A binder to this site on the phospholipase C/D domain-containing protein from Methanobacteriaceae has to cover a largely helical surface where nonpolar side chains lie among charged ones. Leucines, tyrosines and a cysteine offer surface to bury, while nearby glutamates, a lysine and an arginine need either partners or access to water. All structures and outcomes described here were computed, and none was measured in an assay.

Target sequence: MLVFMVQIEPAAAWAEPNHYEIVYQVYYTLPDDVHENLSLFEMMEGAGDPDLRFLDFQNHHYPQSQVKADYWLNQGRNYYLNQDYGNASYCFGVASHYISDGLCPPHTGGGHTGYLHTKFELEALCFTPHINMSENQSMDELYNNSTANWMTWLKTGDRSSIQDSLNNAASESYIQIKKSCT

Starting design, a 70-residue minibinder: MEESDFASIRKLREVRELVLEVMSEIDSPDDKREFLEEFQEEVKNSDGMSPDTKRDIIRWLSRKLRELEQ

Here is the predicted structure of the unmutated complex.
């Protein structure tokens, strides 16, 4: 019942399968020595929990989402450095959820909500995230890119805006998690 | 493997929930039909879904389209 209510809440950003796919891409893109320590299962559990178990309805918009992400990255780093890789993996999964939500186009300053938000989430399930290692943008720059992608999608329905923002979410999650393991 | 199966099951369920939510905000049966047909084409052309997931979603969407015809 509570899971159903979370699925209806306007605070939701990327749907759960996109969050799972983001951590999947992060896990298999991390350097071998890092990803061999981590657990994909625990990362996926963490990626789902903010919506499914925490029932956090408040912290899915940038910059508050990044405050949450930073907390979980720091906890994950502490676990990782102490070789508690299961808990580290879980924390990194939770962090990826908040990083990704902060970069979700409907969660930027576009003004539209309701079924257009839901329609965007639905269309995003037709895409798989791809990590791009050549970018070095700040969260503020990435947020502005997500805002532009939201406005483009609202005006034209251009689905490349979805793929671009999904890729940015995965790439930034990768960057921040990798940094926490070094 | 098991993670791939888990994601596929979750994607089918989530697609169904979101489709129904979008349809609940559309008043006109003709507009509902247009939405479903448009999304079905997106699924057919998707790079983000396995063939089994696409087949299951397309089958489900076809059933929804038939229900609109009564």
């Amino acid at each position: 019942m509570l899971v159903f209510m979370v699925q209806i809440e306007p605070a939701a950003a990327w749907a759960e399968p996109n969050h799972y796919e983001i951590v999947y891409q992060v896990y298999y893109t991390l350097p071998d020595d890092v990803h061999e320590n981590l657990s994909l299962f625990e990362m996926m559990e963490g990626a789902g929990d903010p919506d499914l178990r925490f029932l956090d309805f408040q912290n899915h918009h940038y910059p508050q989402s990044q405050v949450k992400a930073d907390y979980w990255l720091n906890q994950g780093r502490n676990y990782y450095l102490n070789q508690d890789y299961g808990n580290a993996s879980y924390c990194f999964g939770v962090a990826s959820h908040y990083i990704s939500d902060g970069l979700c186009p409907p969660h930027t300053g576009g003004g539209h909500t309701g079924y257009l938000h839901t329609k965007f989430e639905l269309e995003a399930l037709c895409f798989t995230p791809h990590i791009n290692m050549s970018e070095n943008q700040s969260m503020d720059e990435l947020y502005n890119n997500s805002t532009a992608n939201w406005m483009t999608w609202l005006k034209t329905g251009d689905r490349s805006s979805i793929q671009d923002s999904l890729n940015n979410a995965a790439s930034e999650s990768y960057i921040q998690i990798k940094k926490s393991c070094t | 493997m098991e993670e791939s199966d888990f994601a596929s099951i979750r994607k089918l369920r989530e697609v169904r929930e979101l489709v129904l939510e979008v349809m609940s905000e559309i008043d006109s049966p003709d507009d509902k039909r247009e939405f479903l047909e448009e999304f079905q084409e997106e699924v057919k052309n998707s790079d983000g879904m396995s063939p089994d997931t696409k087949r299951d979603i397309i089958r489900w969407l076809s059933r929804k389209l038939r229900e609109l015809e009564q």

The binder laid its first helix along the target, from L40 and Y20 past L125 and L122 to Y115. Its second helix and the following loop met the target around K119, C126 and R159. Each variant was made from the current lead, initially the starting design, and compared with it. All changes refer to binder residues.

The first variant combined E3P, E14T and G48A. In helix 1, E3 had touched target L40, and E14 had lain against target A15, P17 and L125; in the loop, G48 had formed a backbone hydrogen bond with target C126. The variant ranked better and became the current lead. P3 met target Y24, T14 kept P17 and L125, and A48 traded the hydrogen bond for contact with C126, F127 and T128. Binder R10 and E38 also gained salt bridges to target E16 and K119, respectively. Removing charge from nonpolar surroundings and adding a methyl group in the loop may both have helped, but no change was tested alone.

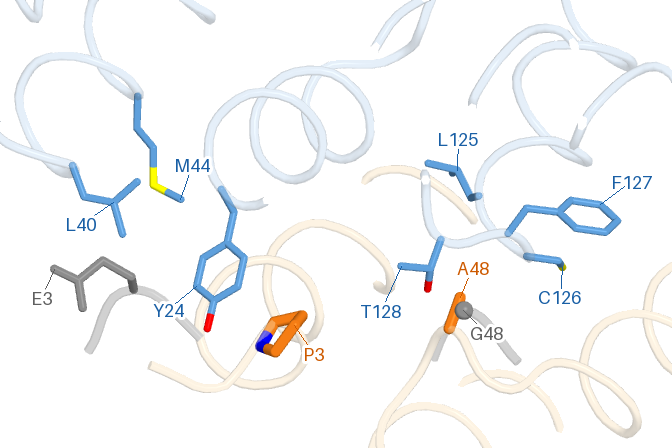
G48A and E3P near target Y24, L40, M44 and L125 to T128, with old side chains in gray, new ones in orange and target residues in blue. These views use one predicted model apiece and draw its polar contacts as dashes; only those that persist from model to model count as bonds in the text.

F35M replaced a helix 2 ring that rested against target K119 and L122. The change was predicted to be tolerated, and the current lead stayed. M35 only grazed K119, which suggested that the ring's contacts were not essential.

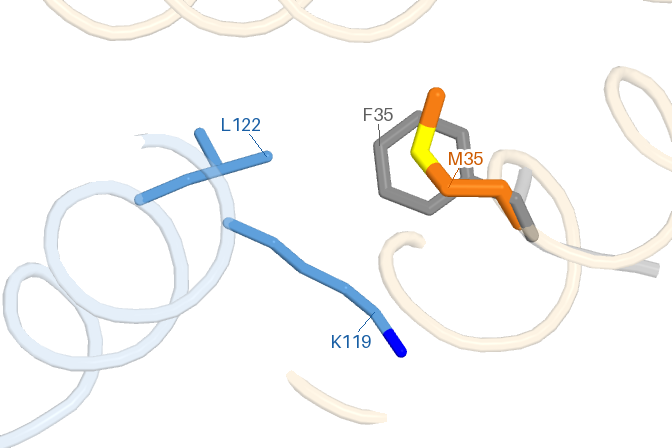
F35M beside target K119 and L122.

S46W altered a loop serine that touched target C126 and hydrogen-bonded to its backbone. It was predicted to destabilize the complex severely. W46 lay against target E123 and C126 without that bond, and binder A48 lost target T128. The indole probably both cost a polar anchor and displaced the loop.

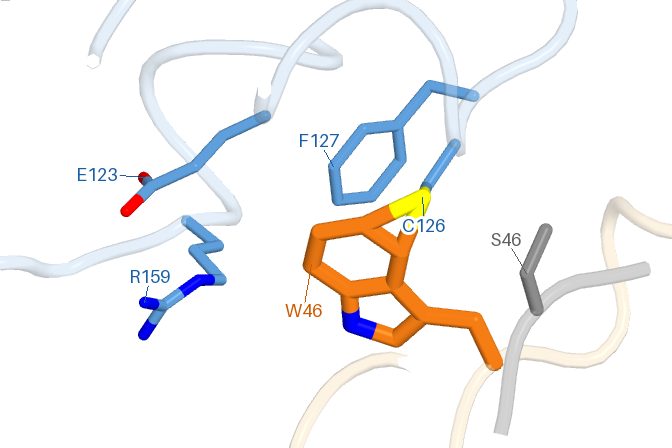
S46W among target E123, C126, F127 and R159.

E21D, E38D and V43I came together. Binder E21 had hydrogen-bonded to target T118, E38 had paired with target K119 and R159, and V43 had been in marginal contact with C126. Predicted binding was essentially unchanged, and the variant was set aside. D21 scarcely reached T118, and D38 kept only the R159 bridge while sitting near the like charge of target E123. I43 gained contact with C126 as binder M49 lost it. These shifts were either minor or mutually offsetting.

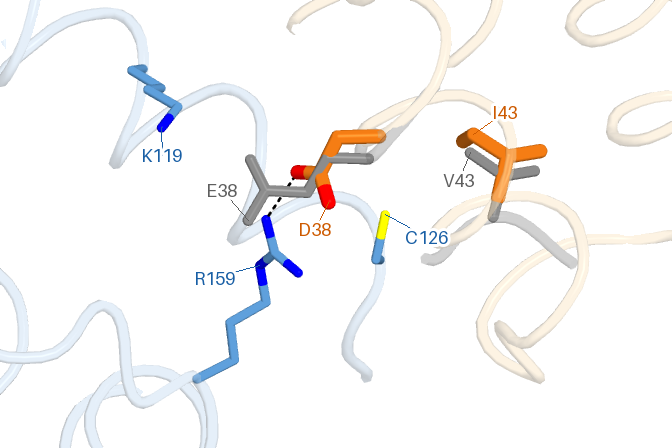
E38D and V43I with target K119, C126 and R159.

F35Y added a hydroxyl to the ring that contacted target K119 and L122. The result was a poorer predicted binder. Y35 kept both neighbors, but the salt bridge from binder E38 to K119 disappeared. Since methionine had been tolerated, the position seemed to accept a different nonpolar shape more readily than an added polar group.

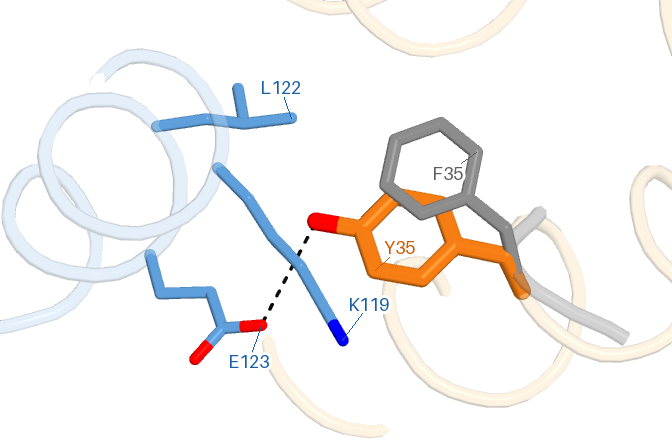
F35Y next to target K119, L122 and E123.

L18V, F35H and F39E altered the binder residues around target L122. All had touched it, with L18 also reaching target T118 and E121, F35 reaching K119, and F39 reaching C126. The variant ranked far worse. The binder could not be placed on the target reliably, so no new contacts could be assigned. Shrinking one nonpolar side chain and making the others polar or charged plausibly dismantled the hydrophobic center of the interface.

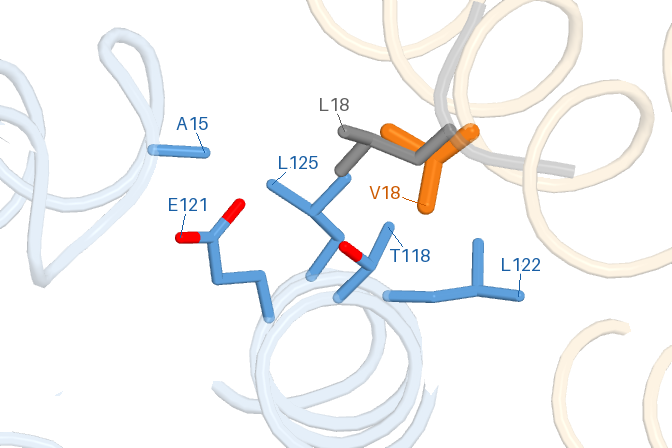
L18V in relation to target A15, T118, E121, L122 and L125.

The next variant carried E21H, E25R and F39L. Binder E21 had bonded to target T118, E25 had lain against Y115, and F39 had spanned L122 and C126. Together the changes were predicted to diminish binding. H21 and R25 preserved their predecessors' contacts, whereas L39 retained only L122. The lost reach to C126 was a possible cause, though the shift toward positive charge could also have mattered.

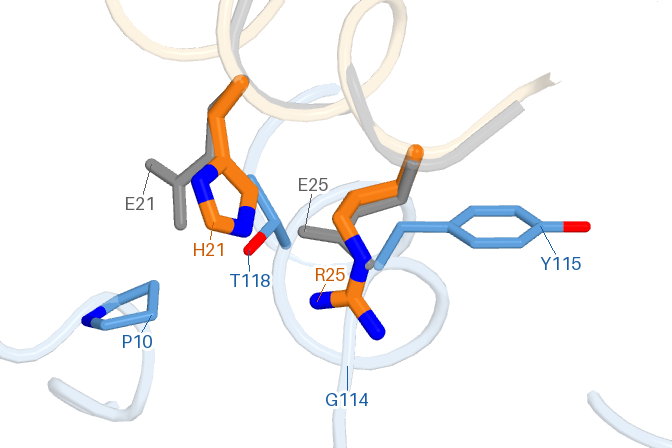
E21H and E25R near target P10, G114, Y115 and T118.

A7N was then combined with L18V and F35Y. Binder A7 had only brushed target E21, while L18 had contacted T118, E121 and L122, and F35 had met K119 and L122. This set was predicted to be highly damaging. N7 touched target P17 and Y20 and hydrogen-bonded to the P17 backbone, and Y35 kept the ring's contacts. V18, however, held only L122, and binder E21 lost its bond to T118. The drop exceeded that for F35Y alone, perhaps because the shorter valine loosened the middle of helix 1, although A7N may have contributed.

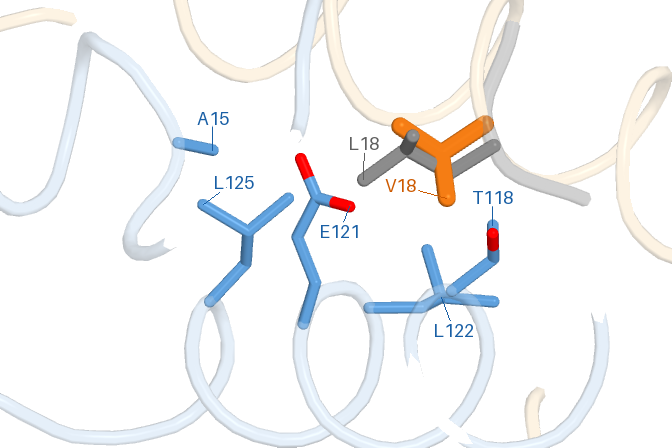
L18V facing target A15, T118, E121, L122 and L125.

A7I, by itself, enlarged the alanine that lay just within reach of target E21. It was predicted to boost binding, and this variant became the current lead. I7 fitted against target Y20, E21 and M44, and binder V15 made contact with target L125. The branched hydrocarbon apparently filled space that alanine had left open. Meanwhile, binder E42 shifted from target C126 toward the like-charged E123.

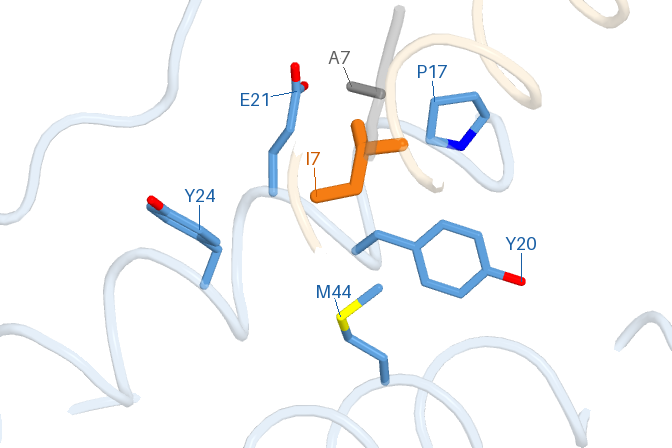
A7I among target P17, Y20, E21, Y24 and M44.

E25I removed the charge from the helix 1 residue lying against target Y115. The variant ranked about level with the current lead and was not retained. I25 kept Y115 and binder V22 joined it there, while binder K11 lost its side-chain contact with target L125. Extra hydrophobicity seemed to offer little at this edge of the site.

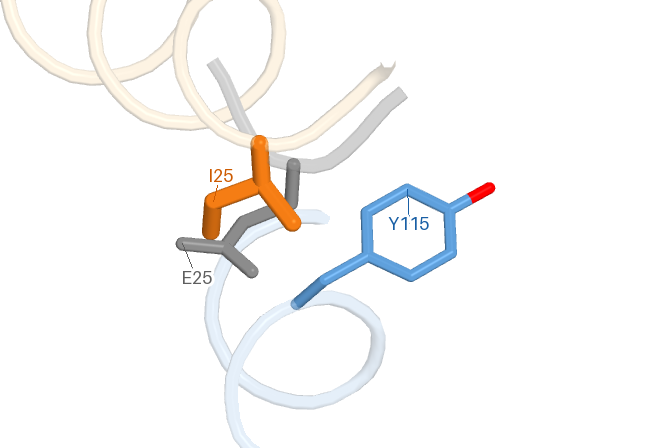
E25I beside target Y115.

D47R reversed the charge of a loop residue that only skimmed target C126 and T128. The change was predicted to be neutral and was not carried forward. R47 remained equally peripheral, which probably explained why its charge mattered so little.

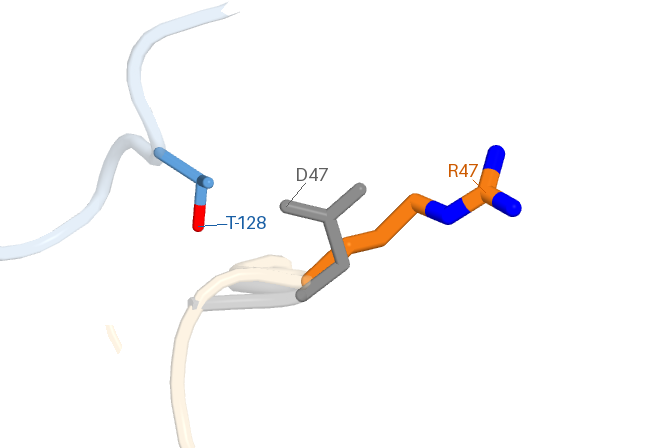
D47R near target T128.

E25R, E38A and A48L followed. E25 had touched target Y115, E38 had bridged to K119 and R159, and A48 had sat against C126, F127 and T128. The combination was predicted to destabilize the complex. R25 stayed on Y115, but A38 had no persistent partner. L48 kept F127 and T128 and gained a backbone hydrogen bond to T128, while losing C126. The missing salt bridges were a likely cost, though one inseparable from the other changes.

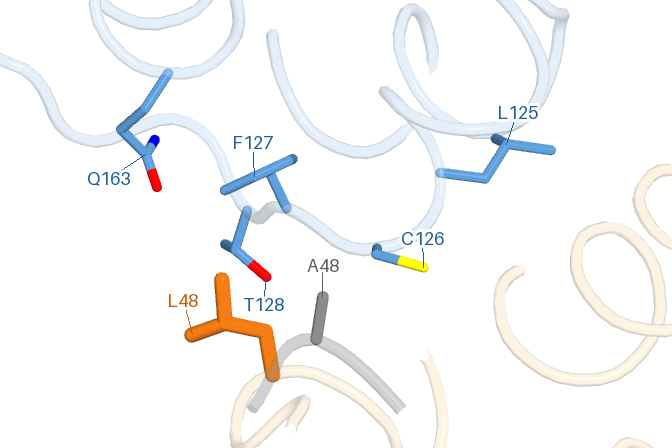
A48L with target L125, C126, F127, T128 and Q163.

I7N put an amide in place of the isoleucine that contacted target Y20, E21 and M44. The variant ranked worse. N7 touched P17 and Y20 but neither E21 nor M44, and binder P3 lost target L40 and F41. Together with A7I, this suggested that a sizable nonpolar side chain here helped seat the start of helix 1.

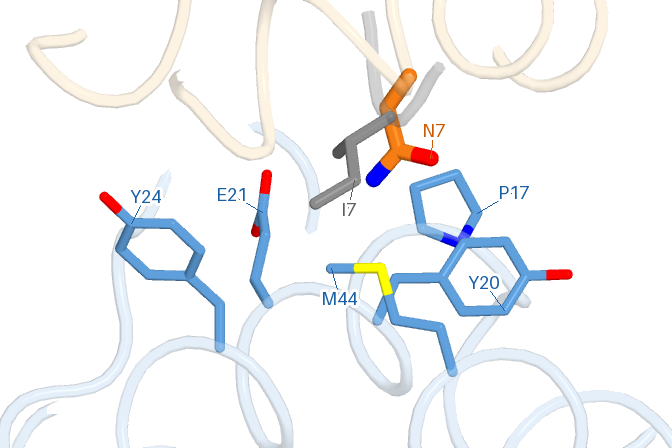
I7N among target P17, Y20, E21, Y24 and M44.

Another variant joined E21Q, A48R and M49L. Binder E21 had hydrogen-bonded to target T118, A48 had touched C126, F127 and T128, and M49 had touched C126. A poorer predicted binder resulted. Q21 and L49 preserved the earlier contacts, and R48 kept F127 and T128 while forming hydrogen bonds with target T128 and H130. Yet both R48 and binder S46 lost close contact with C126. As with leucine, a large residue at position 48 may have shifted the loop, although neither was tested alone.

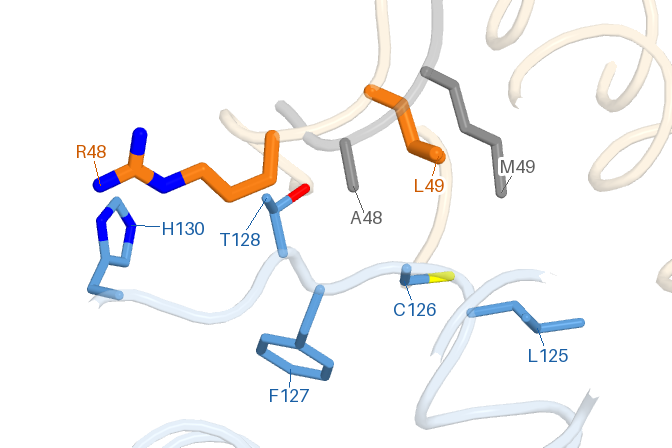
A48R and M49L alongside target L125 to T128 and H130.

E21A, V43F and S46M replaced the binder's hydrogen-bond partners for target T118 (E21) and the C126 backbone (S46), along with the valine that grazed C126. The set was predicted to diminish binding. F43 reached target C126 and M46 touched C126, F127 and R159, but both hydrogen bonds were gone. Binder E38 also lost its salt bridges, and L18 lost target T118. Consistent with S46W, added bulk did not appear to compensate for lost polar interactions.

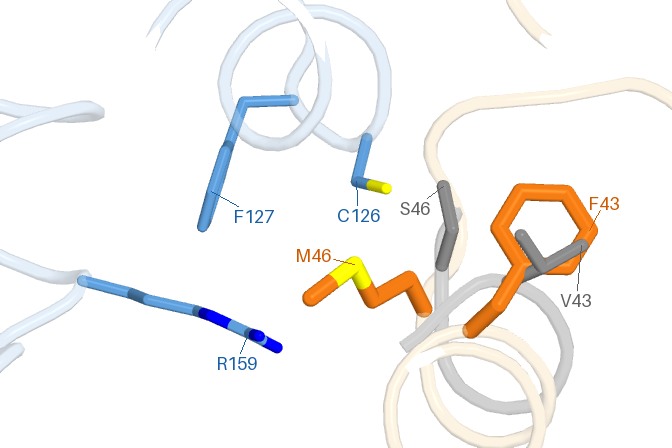
S46M and V43F near target C126, F127 and R159.

The best design overall carried E3P, A7I, E14T and G48A. It ranked better than the starting design, and its interface was predicted with confidence.

Final sequence: MEPSDFISIRKLRTVRELVLEVMSEIDSPDDKREFLEEFQEEVKNSDAMSPDTKRDIIRWLSRKLRELEQ

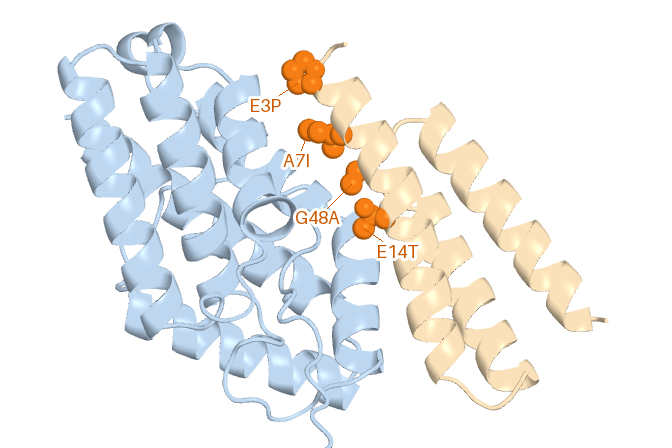
The final complex, with the target in pale blue, the binder in pale orange and side chains that differ from the start as orange spheres.

Overall, the predictions favored nonpolar coverage of two target patches. Around target Y20, Y24 and M44, the binder used P3, F6 and I7, with isoleucine preferred to alanine or asparagine at position 7. Around target L122, L125 and C126, it used V15, L18, V19, F35 and F39. Position 35 accepted phenylalanine or methionine but disfavored tyrosine. Variants that shortened L18 or replaced F39 ranked worse, though always with other changes present.

In the binder's loop, the predictions favored small residues: serine at 46 to bond with the target C126 backbone and, less certainly, alanine at 48. They also supported keeping an acid at binder position 38, facing target K119 and R159, and the best design retained salt bridges from R10, K11 and E42 to target E16, E21 and R159, respectively. Binder positions 25 and 47 offered no gain from the single changes tried. The features to avoid were polar groups at 7 and 35, bulk at 46, and thinning of the nonpolar cover over target L122.